# Nanobody mutants against a streptococcal GNAT family acetyltransferase

Target, a GNAT family acetyltransferase from Streptococcus: MKISQFSKHYQVRKLADADLEQVLVLYQTNPLYFEHFPPLPSLESLANDLVDCPPGKELSDKYFLGFWDKERLVAILDLIDGYPTEDTAYIGLFMVDSRLAGQGLGSKVIAELLSRLATHFKKVRLGYVESNPQASHFWSKVGFCPTGEVKELAGKTIVIAEYALDEY

Starting nanobody, numbered sequentially along the chain: QLQLVESGGGLVQAGGSLRLSCTASGSIGSMGWFRQGPGKEREFVAYIGRLGTDTYYADSVKGRFTISRDNAKNTLYLQMNSLKSEDTAVYYCAAEGSWGRWYFPVWGKGTRVTVSS

This is the structural model for those sequences.
């Protein structure tokens, strides 16, 4: 995958150790994302985020990406190639700097991403906490549909949703 | 399919120590220990990141329990010291950490720990 093509408006590149202080600032603009998991994000947890993968996947399958407006980090994506199946891209995390939220930035980024993923995958898959109305509203708005699968994690219901990347 | 098998549970007297192990059938990312006591909901115990340096503990076990891992053996450990009766539970390992990023946790079947007074 050519990650530079994921956005026409932002520079897209893999995040590295040198980026983690800016990543931490962006995470801290999204406190509701961490509401139900007691540890707040830290440089140590973010160093783990650079390398963590779902079961059965390796670092070569992982695209932990920053979207940059010059030197400003505007969004973060944790994308897994082929999870849980080879024809599926999995979004483990998508965050926008909340100081830039409310102008459709997130929707535009996802729309461009989906267009580029369609040449490599048949679908995109993710989960969100059912009781998080911001997540539910956002993913529905950009065209993700609940599959009917739900998971229980730490007393929360997780909705599994997909976007079909139609034939091209 | 990734499989997780816990071992090392048993009966131990209060104040004693026990070491739990969790062996995975393949390479694993972030891992955690959870427990379910009699009549209680499953609760978080400890978390360790893939690199082995990012750790987090529930307040009820902090200072008494130590999580660690051996990636060459695909094995997760929980050293439990200064055990109390309230530590009595079935202990589970899981392949998904405290933030639930992958939403497809793989769980072991559990190992029982009983702490007698």
């Amino acid at each position: 995958m050519k990650i530079s093509q994921f956005s026409k408006h932002y520079q897209v590149r893999k995040l590295a150790d040198a980026d983690l202080e800016q990543v931490l600032v962006l995470y801290q603009t999204n406190p509701l994302y961490f509401e139900h998991f007691p540890p707040l994000p830290s440089l140590e947890s973010l160093a783990n985020d650079l390398v963590d993968c779902p079961p059965g996947k390796e670092l070569s399958d992982k695209y932990f990406l920053g979207f940059w407006d010059k030197e400003r980090l505007v969004a973060i994506l944790d994308l897994i190639d082929g999870y849980p199946t080879e024809d599926t891209a999995y979004i483990g995390l998508f965050m926008v700097d909340s100081r830039l939220a409310g102008q459709g930035l997130g929707s535009k980024v996802i729309a461009e991403l989906l267009s580029r993923l369609a040449t490599h995958f048949k679908k995109v898959r993710l989960g969100y906490v059912e009781s998080n109305p911001q997540a539910s509203h956002f993913w529905s708005k950009v065209g993700f549909c609940p599959t009917g699968e739900v998971k229980e994690l730490a007393g929360k219901t997780i909705v599994i949703a997909e976007y079909a990347l139609d034939e091209y | 399919q990734l499989q997780l098998v816990e071992s090392g549970g048993g009966l131990v007297q209060a104040g004693g120590s026990l070491r739990l192990s969790c062996t995975a059938s393949g390479s694993i990312g972030s891992m955690g220990w959870f427990r379910q006591g009699p009549g209680k909901e499953r609760e978080f115990v400890a978390y360790i990141g893939r690199l082995g340096t990012d750790t987090y503990y529930a307040d009820s076990v902090k200072g008494r329990f130590t999580i660690s891992r051996d990636n060459a053996k695909n094995t997760l450990y929980l050293q439990m010291n200064s055990l109390k009766s309230e530590d009595t539970a079935v202990y589970y390992c899981a392949a998904e950490g405290s933030w639930g990023r992958w939403y497809f946790p793989v769980w072991g079947k559990g190992t029982r720990v009983t702490v007698s007074s």

The structures here are computed rather than measured, so every effect on binding is a prediction.

## The long binding loop

The nanobody's Trp99 touches target Phe34, Phe37, Pro41 and Ser45 and hydrogen-bonds to Pro39's backbone. Its Trp102 lies against target Cys53, Pro54, Ile80, Tyr90 and Gly92. What do W99F and W102Y do together?

The mutant is predicted to bind more tightly and becomes the running best. Phe99 rests on target Phe37 and Pro38, while Tyr102 keeps most of the old packing and hydrogen-bonds to target Asp78. Smaller rings may fit better, though this comparison cannot divide the credit.

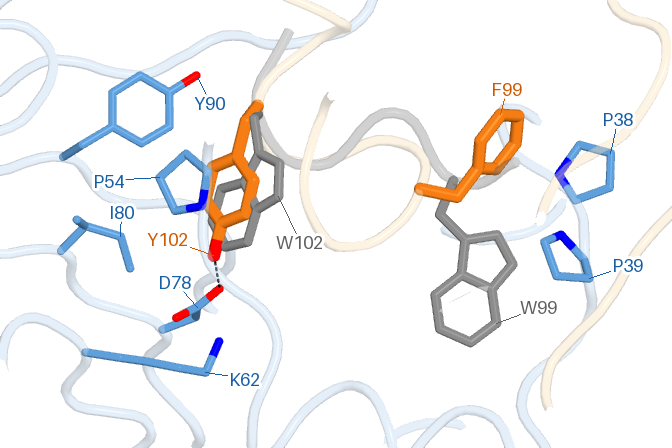
W99F and W102Y (old side chains gray, new orange) are shown with target Pro38, Pro54, Asp78 and Tyr90 (blue). These views use one predicted model apiece and draw its polar contacts as dashes; some don't hold up in repeat predictions, and the text doesn't count them.

With Phe99 against target Phe37 and Pro38, what follows from reversing that mutation alone, F99W?

It is predicted to bind more weakly, so Phe99 stays. Tryptophan touches the same residues, but binder Arg101 loses a backbone hydrogen bond to target Tyr90, and binder Tyr102 gains contacts. The larger ring may nudge the loop into a less favorable position.

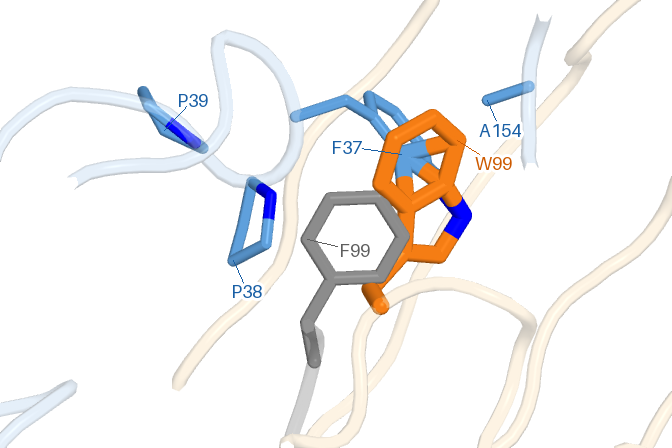
F99W is shown with target Phe37, Pro38 and Pro39.

Binder Gly100 grazes target Tyr33 and Phe37. Its neighbor Arg101 forms salt bridges with target Asp49 and Asp78 and hydrogen-bonds to Tyr27. How does G100K with R101D fare?

This mutant is predicted to bind much more weakly and is dropped. It cannot be placed reliably on the target, so its contacts are unknown. Aspartate would probably repel the target's aspartates, and replacing glycine could also strain the loop.

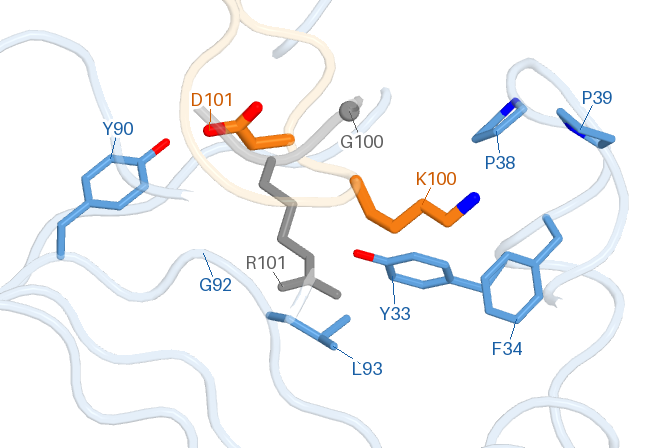
G100K and R101D are shown with target Tyr33, Tyr90, Gly92 and Leu93.

Binder Glu96 only brushes target Cys53, Pro55 and Leu153. What is the effect of E96I?

The nanobody is predicted to bind more tightly, and Ile96 joins the running best. It has no lasting target contact, but binder Tyr103 now touches target Cys53, and binder Phe104 reaches target Tyr83. The benefit may be indirect, from reshaping the loop or removing a charge from nonpolar surroundings.

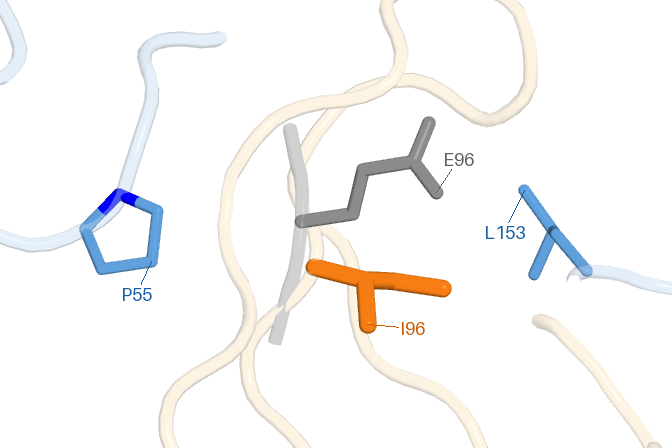
E96I is shown with target Pro55 and Leu153.

## The loop's aromatic rings and arginine

Binder Leu51 touches target Ala47 and Val51, while binder Tyr103 nestles against target Cys53, Pro54, Tyr83 and Tyr90. What happens with L51N and Y103T?

The pair is predicted to bind more weakly and is not kept. The nanobody shifts, with Asn51 only skimming target Asn48 and Val51, and Thr103 hydrogen-bonding to target Tyr90 and touching Ile158. Both mutations give up nonpolar surface, so either could be responsible.

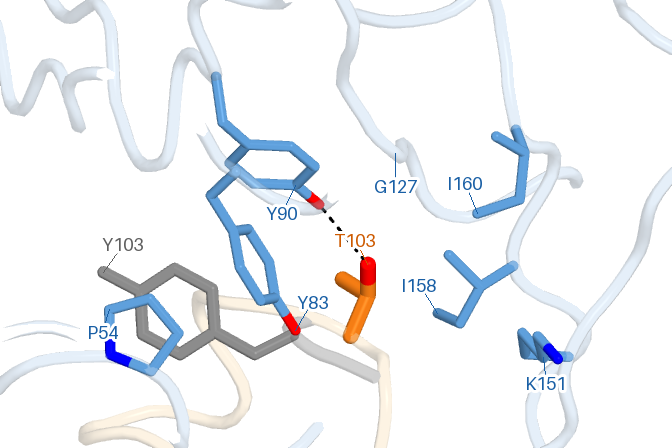
Y103T is shown with target Pro54, Tyr83, Tyr90 and Ile158.

In the running best, Tyr102 now lies along target Gly127, Tyr128, Val129 and Ile158, with backbone hydrogen bonds to Tyr90 and Lys151. How does Y102W compare?

It is predicted to bind about as tightly, and Tyr102 is retained. Tryptophan preserves those bonds and trades target Tyr128 for Phe37 and Leu153. This largely nonpolar surface seems to accept either ring.

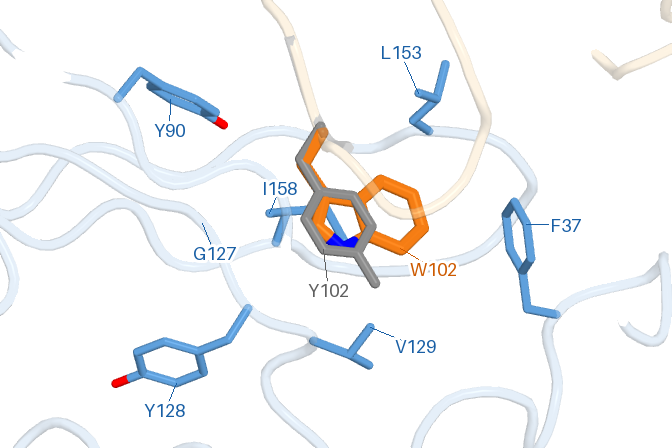
Y102W is shown with target Phe37, Val129, Leu153 and Ile158.

Binder Arg101 pairs with target Asp49 and Asp78, and binder Tyr103 covers target Cys53, Pro54, Tyr83 and Tyr90. What comes of R101G with Y103W?

Predicted to bind much more weakly, this mutant is set aside. Gly101 makes no persistent contact, whereas Trp103 still meets target Cys53, Pro54 and Tyr90 and adds Ile80 and Gly92. The missing salt bridges are the likelier cause, although the tryptophan is not tested alone.

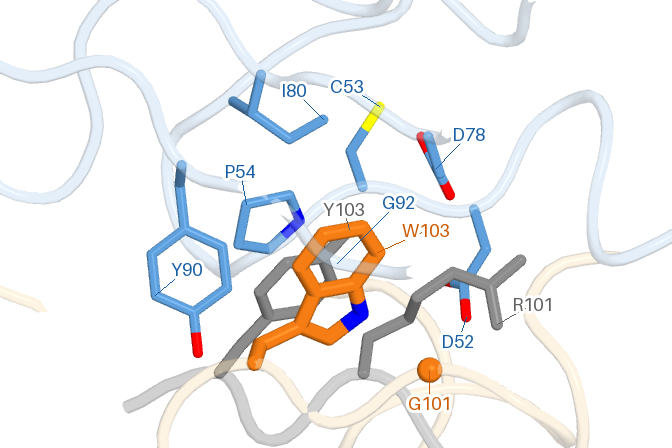
R101G and Y103W are shown with target Cys53, Pro54, Asp78 and Tyr90.

Binder Ser30 hydrogen-bonds to target Asn48 and Asp52, while binder Arg101 spans target Asp49 and Asp78. What do S30T and R101K do?

The mutant is predicted to bind much more weakly, and neither mutation is kept. Thr30 retains serine's bonds. Lys101 pairs with target Asp78 but misses Asp49 and sits near the positive Lys62. Arginine's broad guanidinium group may matter beyond its charge, though a cost from threonine cannot be excluded.

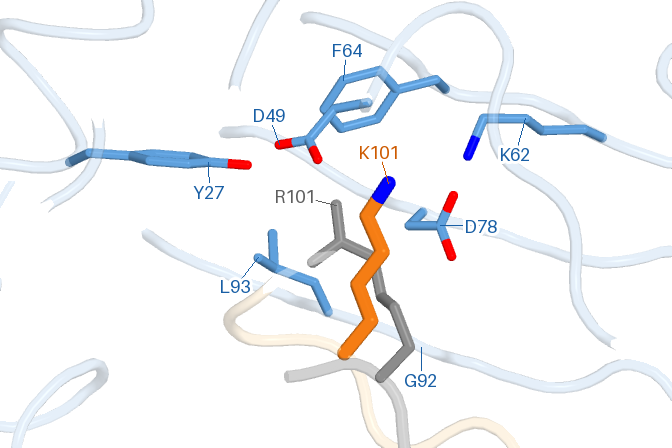
R101K is shown with target Asp49, Lys62, Phe64 and Asp78.

## Around the target's Glu44 to Val51 helix

Binder Asp54 rests against target Ser45, and binder Tyr103 against target Cys53, Pro54, Tyr83 and Tyr90. How does D54A with Y103L turn out?

It is predicted to bind more weakly, leaving the running best unchanged. Ala54 scarcely reaches target Glu44, and Leu103 touches target Ile158 in place of tyrosine's partners. Binder Tyr102 also loses some packing. Removing the ring plausibly loosens the loop's fit, but alanine may contribute.

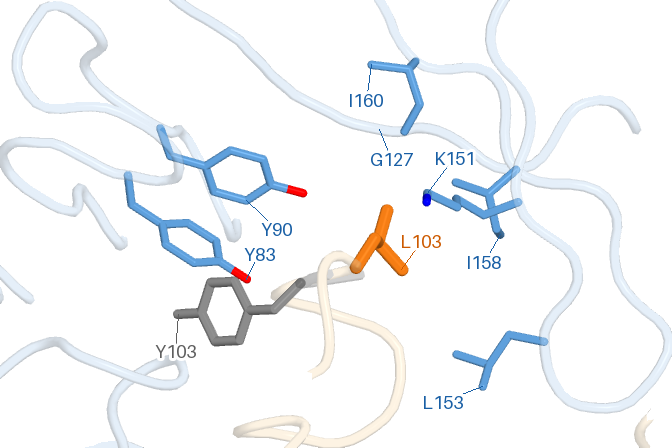
Y103L is shown with target Tyr83, Tyr90 and Ile158.

Binder Gly49 makes only glancing contact with target Asn48. What does G49T bring?

Predicted binding is essentially unchanged, so glycine stays. Threonine leans on target Asn48 and binder Arg50 gains contacts, but binder Asp54, Ser98 and Phe99 lose some. The gains and losses may cancel.

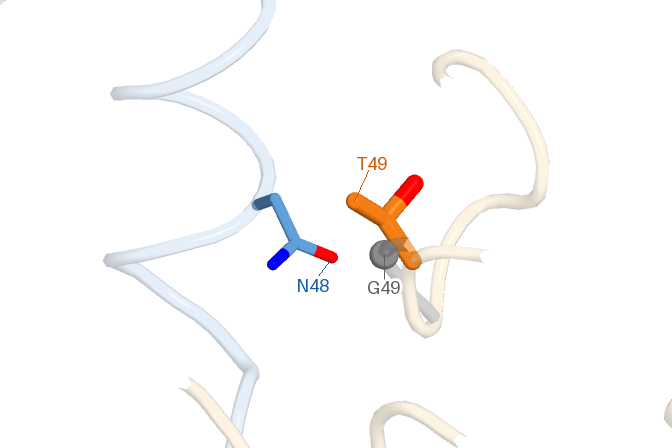
G49T is shown with target Asn48.

Besides its salt bridges to target Asp49 and Asp78, the nanobody's Arg101 lies against target Gly92 and Leu93. What does R101Q do alone?

The mutant is predicted to bind more weakly, and arginine remains. Glutamine still touches the aspartates but, being neutral, cannot form salt bridges. New hydrogen bonds from binder Tyr103 to target Lys62 and Asp78 apparently fail to compensate.

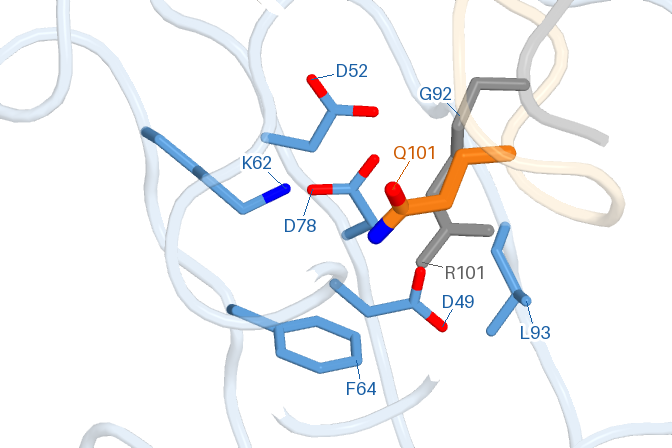
R101Q is shown with target Asp49, Lys62, Asp78 and Leu93.

Binder Asp54 touches target Ser45, next to the target's acidic Glu44. What results from the charge reversal D54K?

With lysine, the nanobody is predicted to bind more weakly, so the mutation is dropped. Lys54 still touches target Ser45 and forms no salt bridge with Glu44. The contacts do not explain the loss.

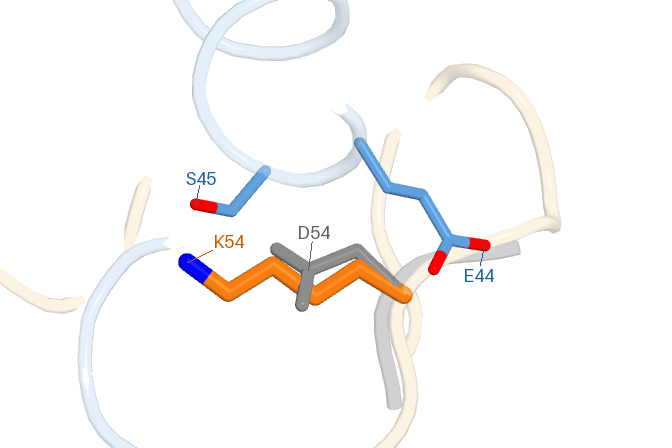
D54K is shown with target Glu44 and Ser45.

Binder Leu51 meets target Ala47 and Val51, and binder Tyr103 meets target Cys53, Pro54, Tyr83 and Tyr90. How do L51I and Y103M fare together?

This combination is predicted to bind more weakly and is discarded. Ile51 keeps leucine's contacts, while Met103 moves to target Phe37 and Ile158 and loses a backbone hydrogen bond to Lys151. That points toward the missing ring without isolating it.

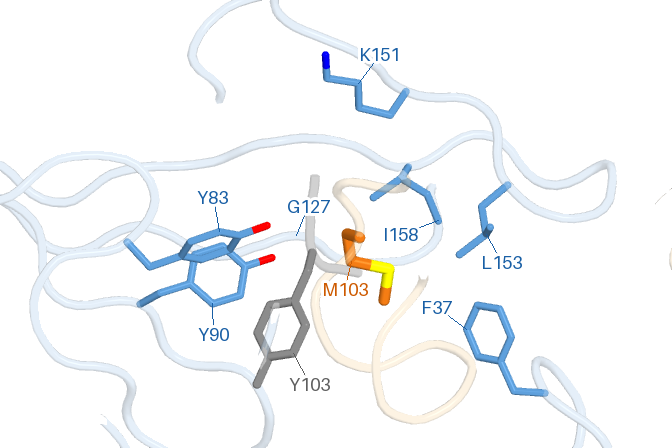
Y103M is shown with target Phe37, Tyr83, Tyr90 and Ile158.

Binder Ile28 has no stable partner on the target, and binder Asp54 contacts target Ser45. What is the effect of I28T with D54Y?

The mutant is predicted to bind more tightly, and both mutations enter the running best. Thr28 grazes target Pro55, while Tyr54 lies across target Glu44 and Ser45. A neutral ring may cover this acidic spot better than aspartate does, though threonine could share the credit.

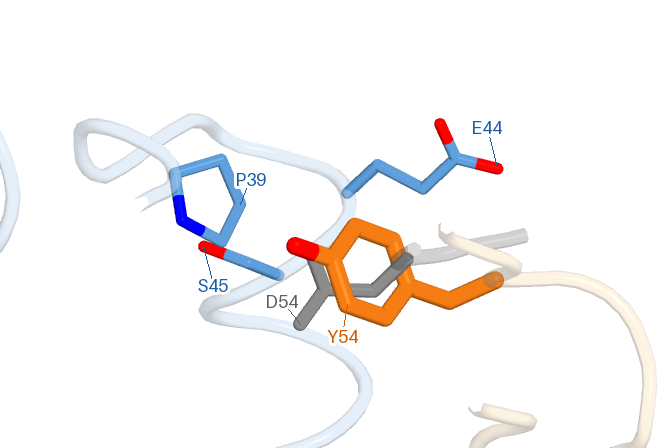
D54Y is shown with target Pro39, Glu44 and Ser45.

## The target's Asp52 to Pro55 loop and nearby strands

Binder Gly29 lightly touches target Asp52 and Cys53. Binder Tyr103 now contacts target Ile80 as well as Cys53, Pro54, Tyr83 and Tyr90. What follows from G29S with Y103T?

The pair is predicted to bind more weakly and is not carried forward. Ser29 merely skims the target loop. Thr103 hydrogen-bonds to target Tyr90 and touches Ile158 and Ile160, but is probably too short to fill tyrosine's place. Serine's own effect is unresolved.

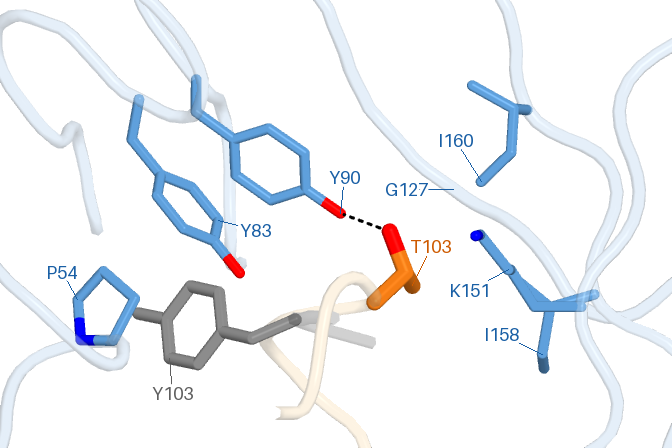
Y103T is shown with target Pro54, Tyr90, Ile158 and Ile160.

Binder Ile96 just reaches target Pro55, and binder Gly97 brushes target Asp52 and Cys53. What happens with I96V and G97H?

The nanobody is predicted to bind much more weakly, so the running best stands. Val96 has no lasting contact, and His97 meets target Leu153. Binder Arg101 and Tyr103 lose their backbone hydrogen bonds to target Tyr90 and Lys151, respectively. Histidine may distort a loop that needs glycine's flexibility, though valine could also matter.

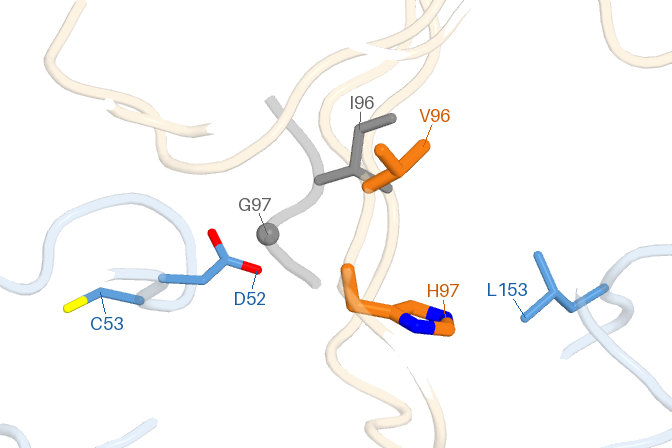
I96V and G97H are shown with target Asp52, Cys53 and Leu153.

Binder Arg101 bridges target Asp49 and Asp78, while binder Tyr102 touches target Phe37, Gly127, Tyr128, Leu153 and Ile158. How does R101L with Y102L compare?

It is predicted to bind more weakly and is not adopted. Leu101 touches the aspartates without balancing their charge. Leu102 gains a backbone hydrogen bond to target Gly92 but loses Tyr128, Leu153 and Ile158. Lost salt bridges and reduced packing could both contribute.

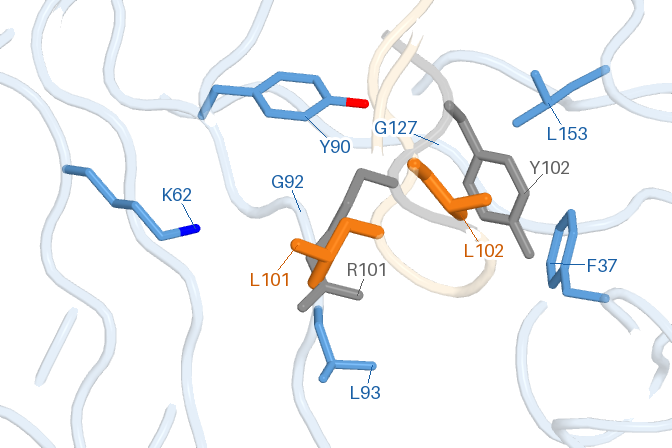
R101L and Y102L are shown with target Phe37, Gly92, Leu93 and Gly127.

## The whole interface

The best design carries I28T, D54Y, E96I, W99F and W102Y. It is predicted to bind much more tightly than the start, with a confidently modeled interface.

Its sequence: QLQLVESGGGLVQAGGSLRLSCTASGSTGSMGWFRQGPGKEREFVAYIGRLGTYTYYADSVKGRFTISRDNAKNTLYLQMNSLKSEDTAVYYCAAIGSFGRYYFPVWGKGTRVTVSS

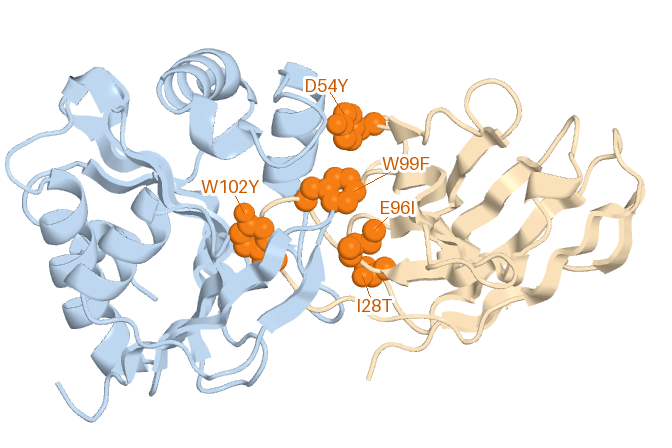
The complex is shown with the target pale blue, the nanobody pale orange and the mutated side chains as orange spheres.

The predictions favor a binder anchored by its long loop. Arg101 pairs with target Asp49 and Asp78, and Tyr103 covers the target patch around Cys53, Pro54 and Tyr90. Every mutant replacing either is predicted to bind more weakly, although Tyr103 is only changed alongside other positions. Binder position 102 accepts tyrosine or tryptophan, 99 favors phenylalanine over tryptophan, and 96 favors isoleucine over glutamate.

Along the target's helix, the favored design keeps Ser30 for hydrogen bonds and Leu51 for nonpolar contact, and adds Tyr54, which is tested only together with Thr28. The predictions argue against lysine at binder position 54, substitutes for arginine at 101, nonaromatic residues at 103 and, more tentatively, a bulky side chain in place of Gly97.